Researcher: This site mixes exposed aromatic and aliphatic side chains with acidic ones, so a binder has to cover greasy surface without stranding charges. The target is a nucleotidyltransferase-like protein from Marinimicrobium, and the binder is a nanobody.

Target sequence: MTNNDLDRLSAHLANRFPELEICALIGSRARGDAHPDSDWDFAIQWVKAPNDTWSTLTQTETLRLDLANWLSVPAEAIDLVELPTAGLAMRAAVAEEGLPLITRLPWFHFLSRTWRDLEEHYWNDVYAA

Starting nanobody: QVQLQESGGGLVQPGGSLRLSCAASGRTFSVFYMSWFRQAPGKEREFVATAMVRHDRTFYADSVQGRFTVSRDNAKNTVYLQMNSLKPEDTAVYYCAIYGRTSGGIPLFYWGQGTQVTVSS

The two are predicted to dock like this:
Amino acid sequence: MTNNDLDRLSAHLANRFPELEICALIGSRARGDAHPDSDWDFAIQWVKAPNDTWSTLTQTETLRLDLANWLSVPAEAIDLVELPTAGLAMRAAVAEEGLPLITRLPWFHFLSRTWRDLEEHYWNDVYAA
Amino acid sequence: QVQLQESGGGLVQPGGSLRLSCAASGRTFSVFYMSWFRQAPGKEREFVATAMVRHDRTFYADSVQGRFTVSRDNAKNTVYLQMNSLKPEDTAVYYCAIYGRTSGGIPLFYWGQGTQVTVSS
């Protein structure tokens, strides 16, 4: 995917999904080592919605279908990781390798939290050993 | 140990320009982000701009978009912030920050000491 393609996708997402506050391309396609049949992996975070699990599931599935259509791939080729439930290893991969498509303040707060948590994890392991 | 030193701050009239530098020194590390933040008296530290190394992209806070430019010199491990069309509300201590890892995988998140920028009203 070229930088021009990334810019067009970013504009599309910002227009269609105003409540999507983080979206980053991750995995092999972000690293640049994807095969043509590789999945499309995205890390996402929605603006904190009303407490309605059904609405969150609907938003995520709508996004999956929209991305599949935009990329001209089957919906099964789109993998979405919801950052609020992701473990530290996944957060690290997103922070280190992810290509942000939505670059508002929540992304930079996510980076800061993740690096802080990584430092704490490292020092806890050093002291525990 | 990694040390970050900001420079280039000072007093400037509204509409003026300044160029901040942040030089990283010490042990070798891989840099993922080189960022600028600022803190005005009585306010929380806020994001200004970042240079993302892996994808060679830059990002800006809305309040500085079009006026500030972040750039890097990889050979010197230095990030710059060119600030044009300065306004009194840009008055703050400006901090650089680096997000990275050592070759051994140790995560690094360092802040600089800060440099004062004052735009006279």
């Amino acid at each position: 995917m070229t930088n021009n393609d990334l810019d067009r996708l970013s504009a599309h997402l910002a227009n269609r999904f105003p409540e999507l506050e983080i979206c980053a391309l991750i995995g092999s396609r972000a690293r640049g080592d994807a095969h043509p049949d590789s999945d499309w992996d995205f890390a996402i975070q929605w603006v904190k919605a009303p407490n309605d699990t059904w609405s969150t599931l609907t938003q995520t599935e709508t996004l999956r279908l929209d991305l599949a259509n935009w990329l001209s791939v089957p919906a099964e080729a789109i993998d979405l990781v919801e950052l609020p439930t992701a473990g530290l290893a996944m957060r690290a991969a997103v922070a280190e390798e992810g290509l942000p498509l939505i670059t508002r303040l929540p992304w930079f707060h996510f980076l800061s939290r993740t690096w802080r948590d990584l430092e704490e994890h490292y020092w806890n392991d050093v002291y525990a050993a | 140990q990694v040390q970050l030193q900001e420079s280039g701050g000072g007093l400037v009239q509204p509409g003026g320009s300044l160029r901040l530098s942040c030089a990283a020194s010490g042990r070798t590390f891989s840099v993922f982000y080189m960022s600028w933040f600022r803190q005005a008296p009585g306010k929380e530290r806020e994001f200004v701009a970042t240079a993302m190394v892996r994808h060679d992209r830059t990002f800006y806070a809305d309040s500085v978009q079009g006026r500030f430019t972040v750039s890097r010199d990889n050979a010197k491990n230095t990030v710059y912030l060119q600030m044009n069309s300065l306004k009194p509300e840009d008055t703050a201590v400006y901090y650089c920050a680096i997000y990275g890892r050592t070759s051994g995988g140790i995560p690094l998140f360092y802040w600089g000491q800060g440099t004062q920028v004052t735009v006279s009203s």

Numbering runs sequentially along each chain, without an antibody scheme. How do the two meet?

Modeller: All structures and binding effects here are computed, not measured, and may be mistaken. The binder's CDR3 lies along the target helix running from Leu111 to Tyr122. CDR1 sits by the target's Ala95 and Glu96, and CDR2 covers the loop from Gly98 to Thr103.

Researcher: Do F32W and R57V together weaken or strengthen the grip?

Modeller: They weaken it, by prediction. In CDR1, Phe32 rests against the target's Glu96 and Trp115, while Arg57 in CDR2 forms a salt bridge with the target's Asp7. Valine cannot make that bridge, and tryptophan may be too bulky. The mutant has no reliable pose, and neither edit can be blamed alone.

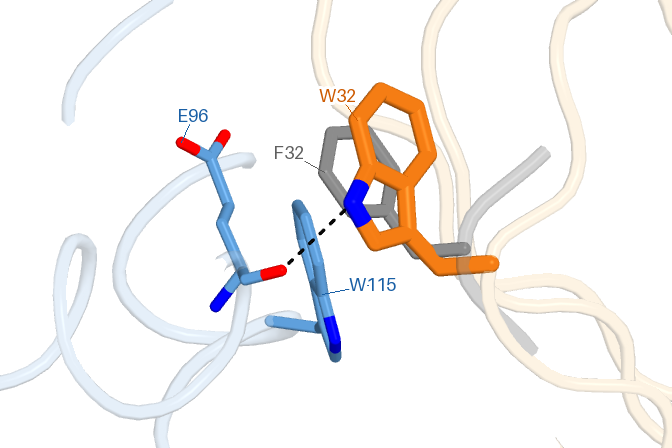
F32W beside target Glu96 and Trp115, with the old side chain gray, the new one orange and target residues blue. Here and below, any dashes link polar atoms that lie close in one sampled model; the text goes by what most predictions agree on, which may be fewer bonds.

Researcher: True or false: H55F with F59R would outperform the parent sequence.

Modeller: False, they are predicted to roughly tie, so the parent stays. In CDR2, His55 hydrogen-bonds to the target backbone at Glu97 and Gly98 and touches Leu99; phenylalanine only packs, against Gly98 and Leu99. Phe59 lies on the target's Pro100 and Thr103, whereas arginine keeps Thr103 and hydrogen-bonds to Ser10. Elsewhere, the binder's Tyr33, Phe37 and Phe47 gain packing, while Arg54, Tyr99 and Arg101 lose contacts. These trades may cancel.

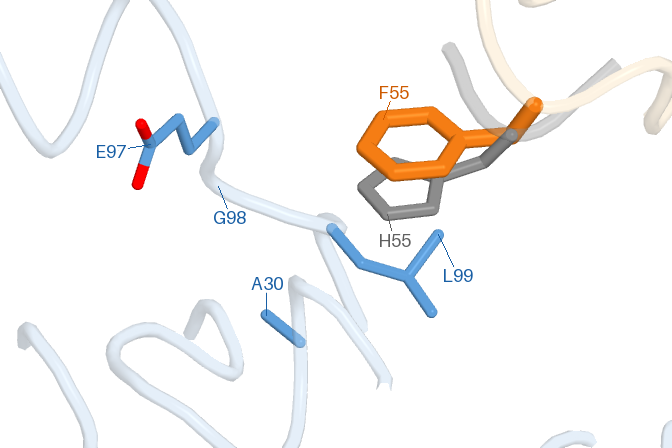
H55F with target Ala30, Glu97, Gly98 and Leu99.

Researcher: Is G100F with I106M harmful or helpful?

Modeller: Very harmful, the prediction suggests. Both sit in CDR3, where Gly100 just grazes the target's Trp115 and Ile106 leans on its Tyr122. A ring could crowd the first spot, and methionine is floppier than isoleucine, but with no dependable pose both explanations are guesses.

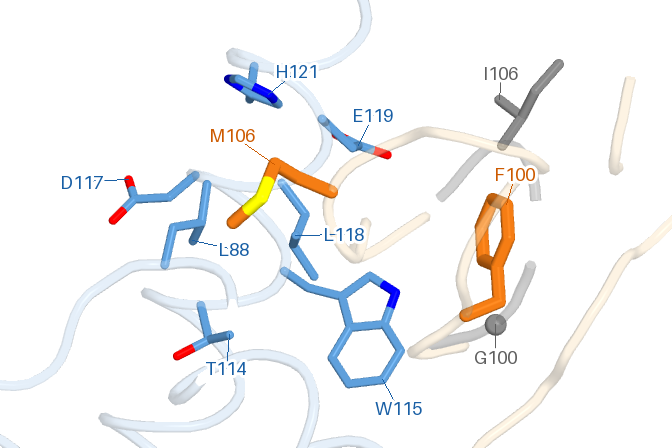
G100F and I106M laid onto the parent's pose, near target Trp115, Leu118 and Glu119.

Researcher: Which direction does binding move with F32N and P107N?

Modeller: Sharply downward in the model, which cannot place this mutant with confidence. Phe32 normally covers the target's Glu96 and Trp115, and Pro107 in CDR3 nestles against its Leu118, Glu119 and Tyr122. Polar amides seem poor substitutes for these nonpolar rings, though their separate costs are unclear.

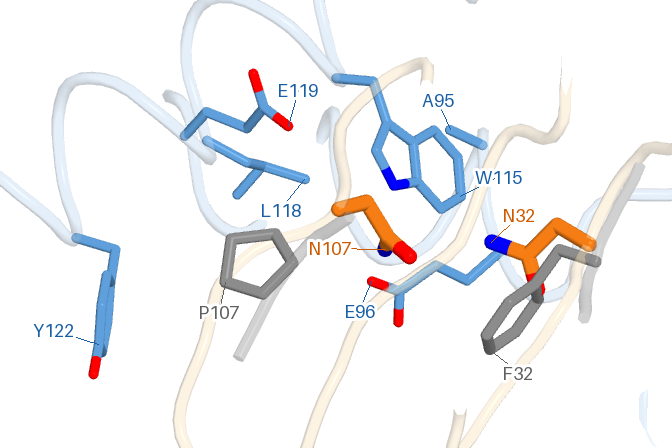
F32N and P107N laid onto the parent's pose, with target Glu96, Trp115, Leu118, Glu119 and Tyr122.

Researcher: Does G100E alone reduce affinity?

Modeller: Yes, predicted affinity falls steeply, and no convincing pose emerges. Glutamate adds bulk and charge where glycine only brushes the target's Trp115. There may be neither room for it nor a partner for its carboxylate.

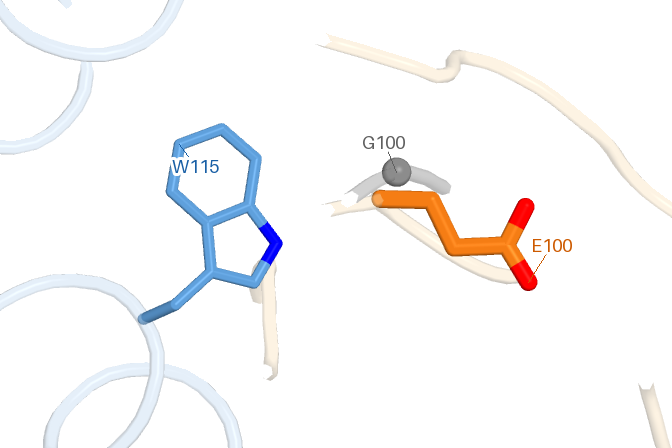
G100E laid onto the parent's pose, beside target Trp115.

Researcher: Does G100I tend to improve or spoil binding?

Modeller: It is expected to spoil it, though less severely. Isoleucine could in principle pack on the target's Trp115 better than glycine does, yet the pose is again uncertain. Charge therefore seems to be only part of the trouble here.

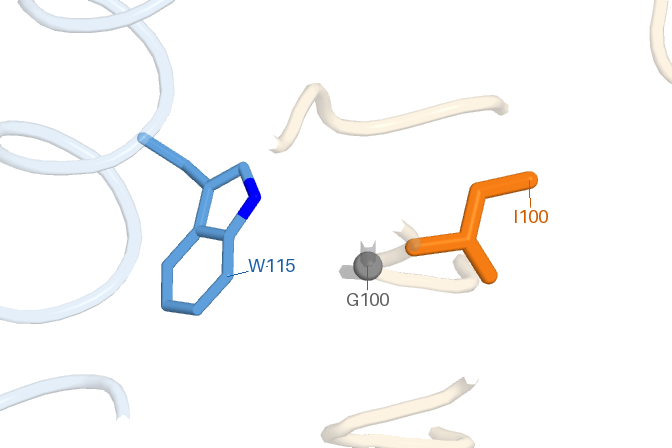
G100I laid onto the parent's pose, beside target Trp115.

Researcher: Do Y99M and P107S loosen or tighten the hold?

Modeller: They loosen the computed hold greatly. Tyr99 in CDR3 packs against the target's Leu111 and Trp115 and hydrogen-bonds to Ser112, a double role that methionine is ill suited to. Serine offers less nonpolar surface than Pro107 does around the target's Leu118. Without a trustworthy pose, either or both could be responsible.

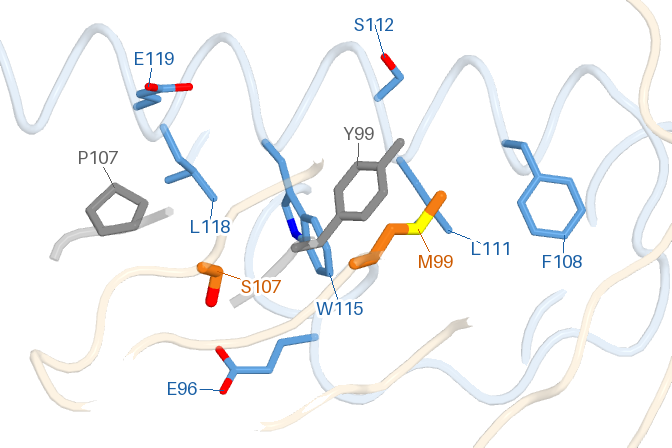
Y99M and P107S with target Leu111, Ser112, Trp115, Leu118 and Glu119.

Researcher: True or false: the F32K mutant would beat the parent sequence.

Modeller: False, it is predicted to fall far behind, with no settled pose. Lysine might seem a natural partner for the target's Glu96, but Phe32 also lies against Trp115. A flexible, charged chain probably cannot replace that flat packing surface.

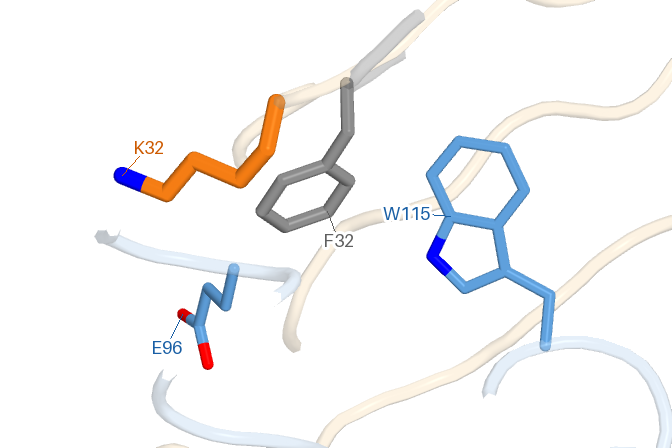
F32K beside target Glu96 and Trp115.

Researcher: Is M52K helpful or harmful?

Modeller: Harmful, apparently, as modelled. Met52 in CDR2 rests on the target's Leu99 and Pro100. Lysine has similar reach but brings a charge to that nonpolar patch, which may be why no firm pose is found.

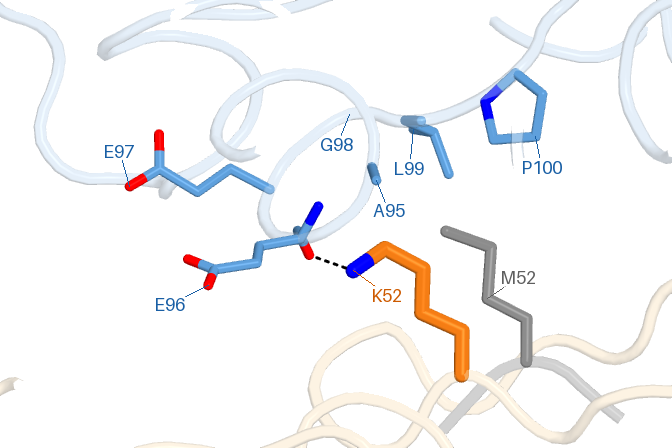
M52K beside the target stretch from Ala95 to Pro100.

Researcher: Which way does binding go with L108Q?

Modeller: Far downward, in the prediction. Leu108 in CDR3 hydrogen-bonds through its backbone to the target's Trp115. Glutamine retains those backbone atoms, so that bond does not explain the result. The mutant's placement is unresolved, but leucine's side chain may help hold the loop in shape.

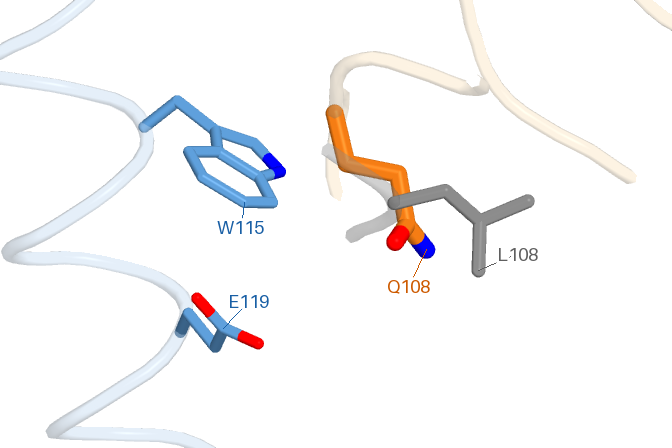
L108Q near target Trp115 and Glu119.

Researcher: Does L108K lower affinity?

Modeller: Yes, it lowers predicted affinity, although less than glutamine does. Lysine could conceivably pair with the target's nearby Glu119, but there is no credible pose to show that, or to show whether the bond to Trp115 survives.

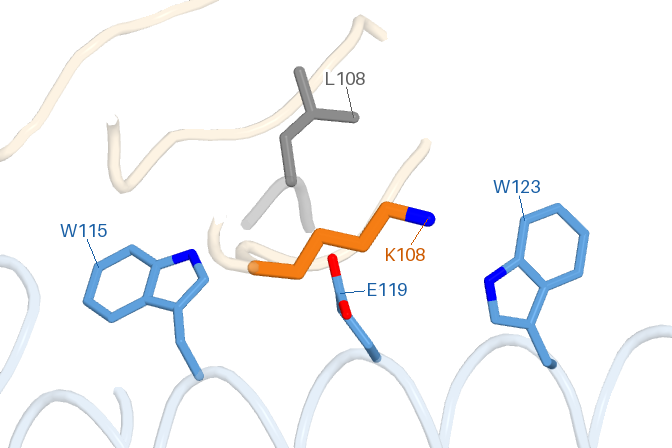
L108K laid onto the parent's pose, near target Trp115, Glu119 and Trp123.

Researcher: Would L108P improve binding or spoil it?

Modeller: Spoil it, the model says, leaving the binding mode in doubt. Proline is nonpolar but constrains the very backbone that bonds to the target's Trp115. This position seems to need leucine's shape as well as its greasiness.

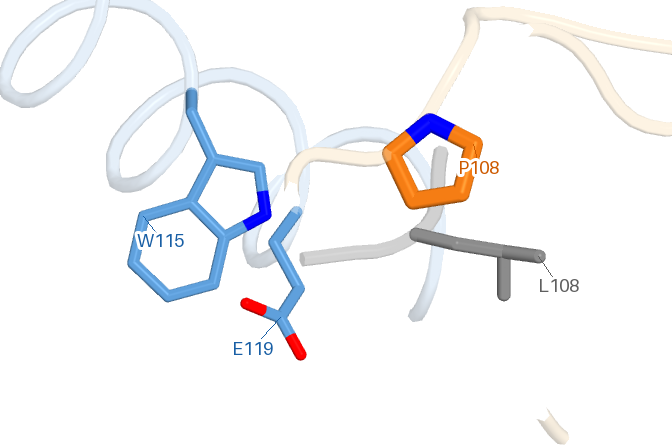
L108P near target Trp115 and Glu119.

Researcher: Does G100N strengthen or weaken the grip?

Modeller: It weakens the predicted grip and yields no clear pose. Asparagine is neutral and tolerates some of glycine's unusual backbone angles. Since acidic, greasy and neutral polar replacements all lose ground, I infer that the turn beside the target's Trp115 needs glycine's smallness or flexibility.

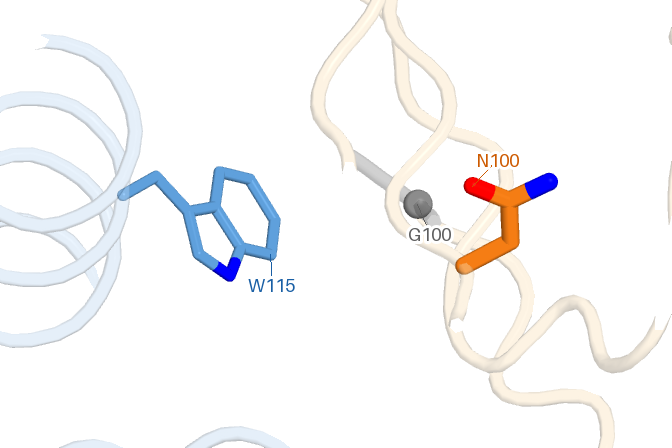
G100N beside target Trp115.

Researcher: True or false: S30R would outperform the parent sequence.

Modeller: True, it is predicted to do better, and it becomes the new parent sequence. Neither serine nor arginine at this CDR1 position touches the target steadily, so contacts do not explain the gain. Long-range attraction to the acidic surface is one possibility.

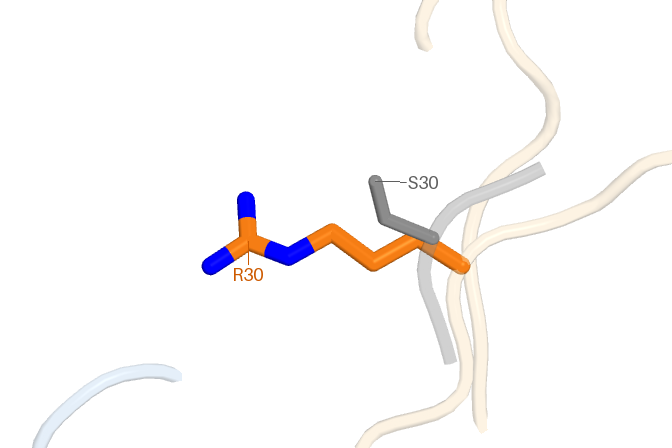
S30R, with no target residue close enough to be drawn.

Researcher: On that parent, is P107N alone harmful or helpful?

Modeller: Very harmful, by computation. Pro107 here packs against the target's Leu118 and Glu119, and the asparagine mutant cannot be positioned reliably. This isolates an edit previously seen in a pair, and suggests that proline's stiffness or compact nonpolar ring matters.

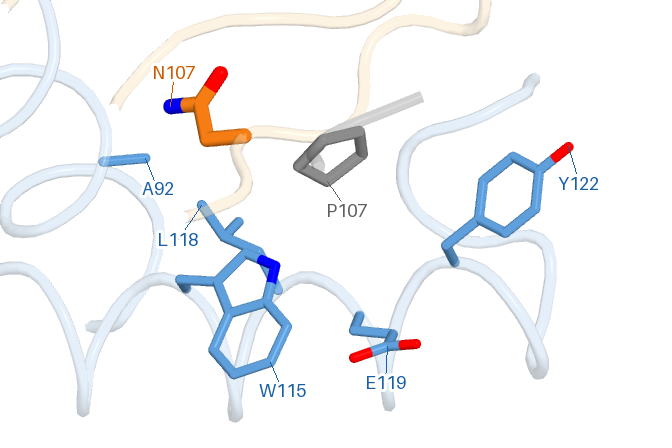
P107N near target Trp115, Leu118, Glu119 and Tyr122.

Researcher: Where does R54P take binding?

Modeller: Downward, as predicted. Arg54 in CDR2 lies along the target's Glu97, whereas proline only skims Glu96. The binder's Phe109, over in CDR3, also loses its packing on the target's Trp115. Removing a long, positive side chain from this acidic edge may unsettle the wider fit.

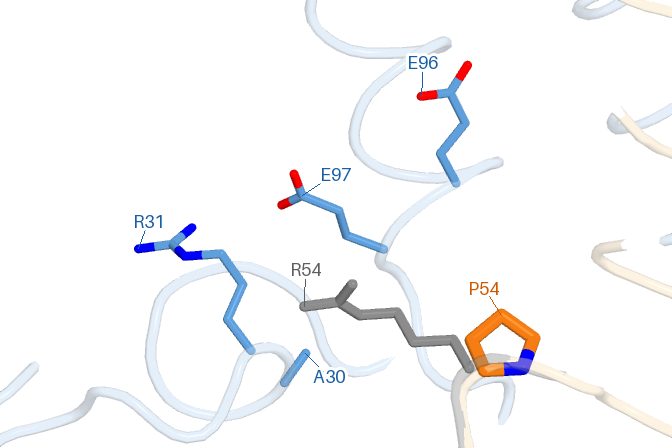
R54P with target Ala30, Arg31, Glu96 and Glu97.

Researcher: Does F32L reduce affinity?

Modeller: Yes, the modelled affinity drops. Leucine touches the target's Glu96 and Trp115 just as phenylalanine does, so the partners alone do not explain it. A broad aromatic face probably fits there more snugly than a branched chain.

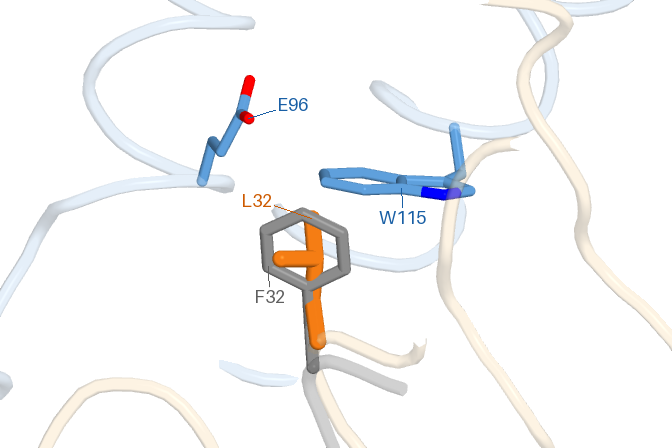
F32L beside target Glu96 and Trp115.

Researcher: Do F59Y and F109I tend to improve or spoil binding?

Modeller: They improve predicted binding greatly, and both are kept. Tyr59 in CDR2 preserves phenylalanine's packing on the target's Pro100 and Thr103 and also reaches Phe108. In CDR3, Phe109 touches the target's Ser112 and Trp115; isoleucine keeps only Trp115, while the neighbouring Leu108 gains packing on the target's Glu119. A longer aromatic side chain may extend one patch while a smaller residue lets CDR3 settle, but neither edit can be credited separately.

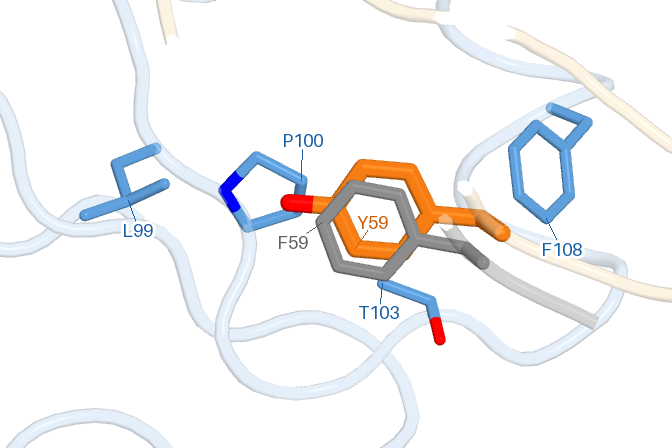
F59Y with target Leu99, Pro100, Thr103 and Phe108.

Researcher: Which design comes out best overall?

Modeller: The one carrying S30R, F59Y and F109I. It is predicted to bind far better than the starting nanobody, with moderate confidence in its interface.

Final sequence: QVQLQESGGGLVQPGGSLRLSCAASGRTFRVFYMSWFRQAPGKEREFVATAMVRHDRTYYADSVQGRFTVSRDNAKNTVYLQMNSLKPEDTAVYYCAIYGRTSGGIPLIYWGQGTQVTVSS

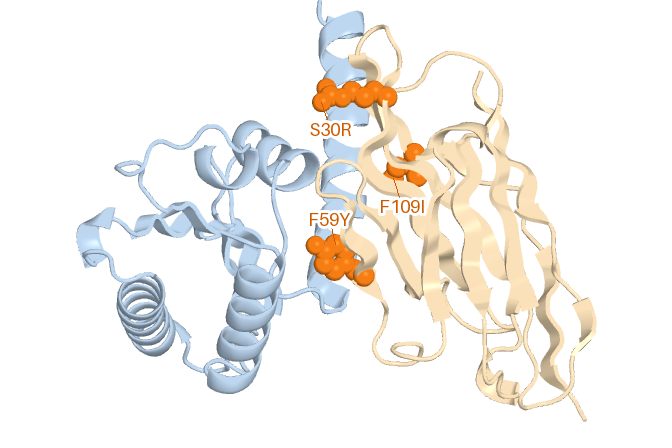
The whole final complex, with the target pale blue, the binder pale orange and side chains that differ from the start as orange spheres.

Researcher: What does this target want from a binder?

Modeller: The predictions favor a close, largely nonpolar fit around the target's Trp115. On the binder, that means a phenyl ring at 32, glycine at 100, proline at 107 and leucine at 108, with the backbones of the glycine and leucine hydrogen-bonding to Trp115 in the final model. Tyr33, Tyr99 and Ile109 complete that cluster, though none is varied alone.

Around the target's Pro100 and Phe108, the models favor nonpolar or aromatic cover from the binder's Met52, Phe47 and Tyr59. Arginines suit the acidic rim: Arg54 rests on the target's Glu97, Arg57 pairs with Asp7 and Arg101 pairs with Glu96. Arg30 appears to help without direct contact.

The predictions argue against adding a side chain at binder position 100, putting lysine at 32, 52 or 108, introducing amides at 107 or 108, or placing proline at 54 or 108. A nearby acid is not reason enough to put a positive charge where a nonpolar side chain already fits.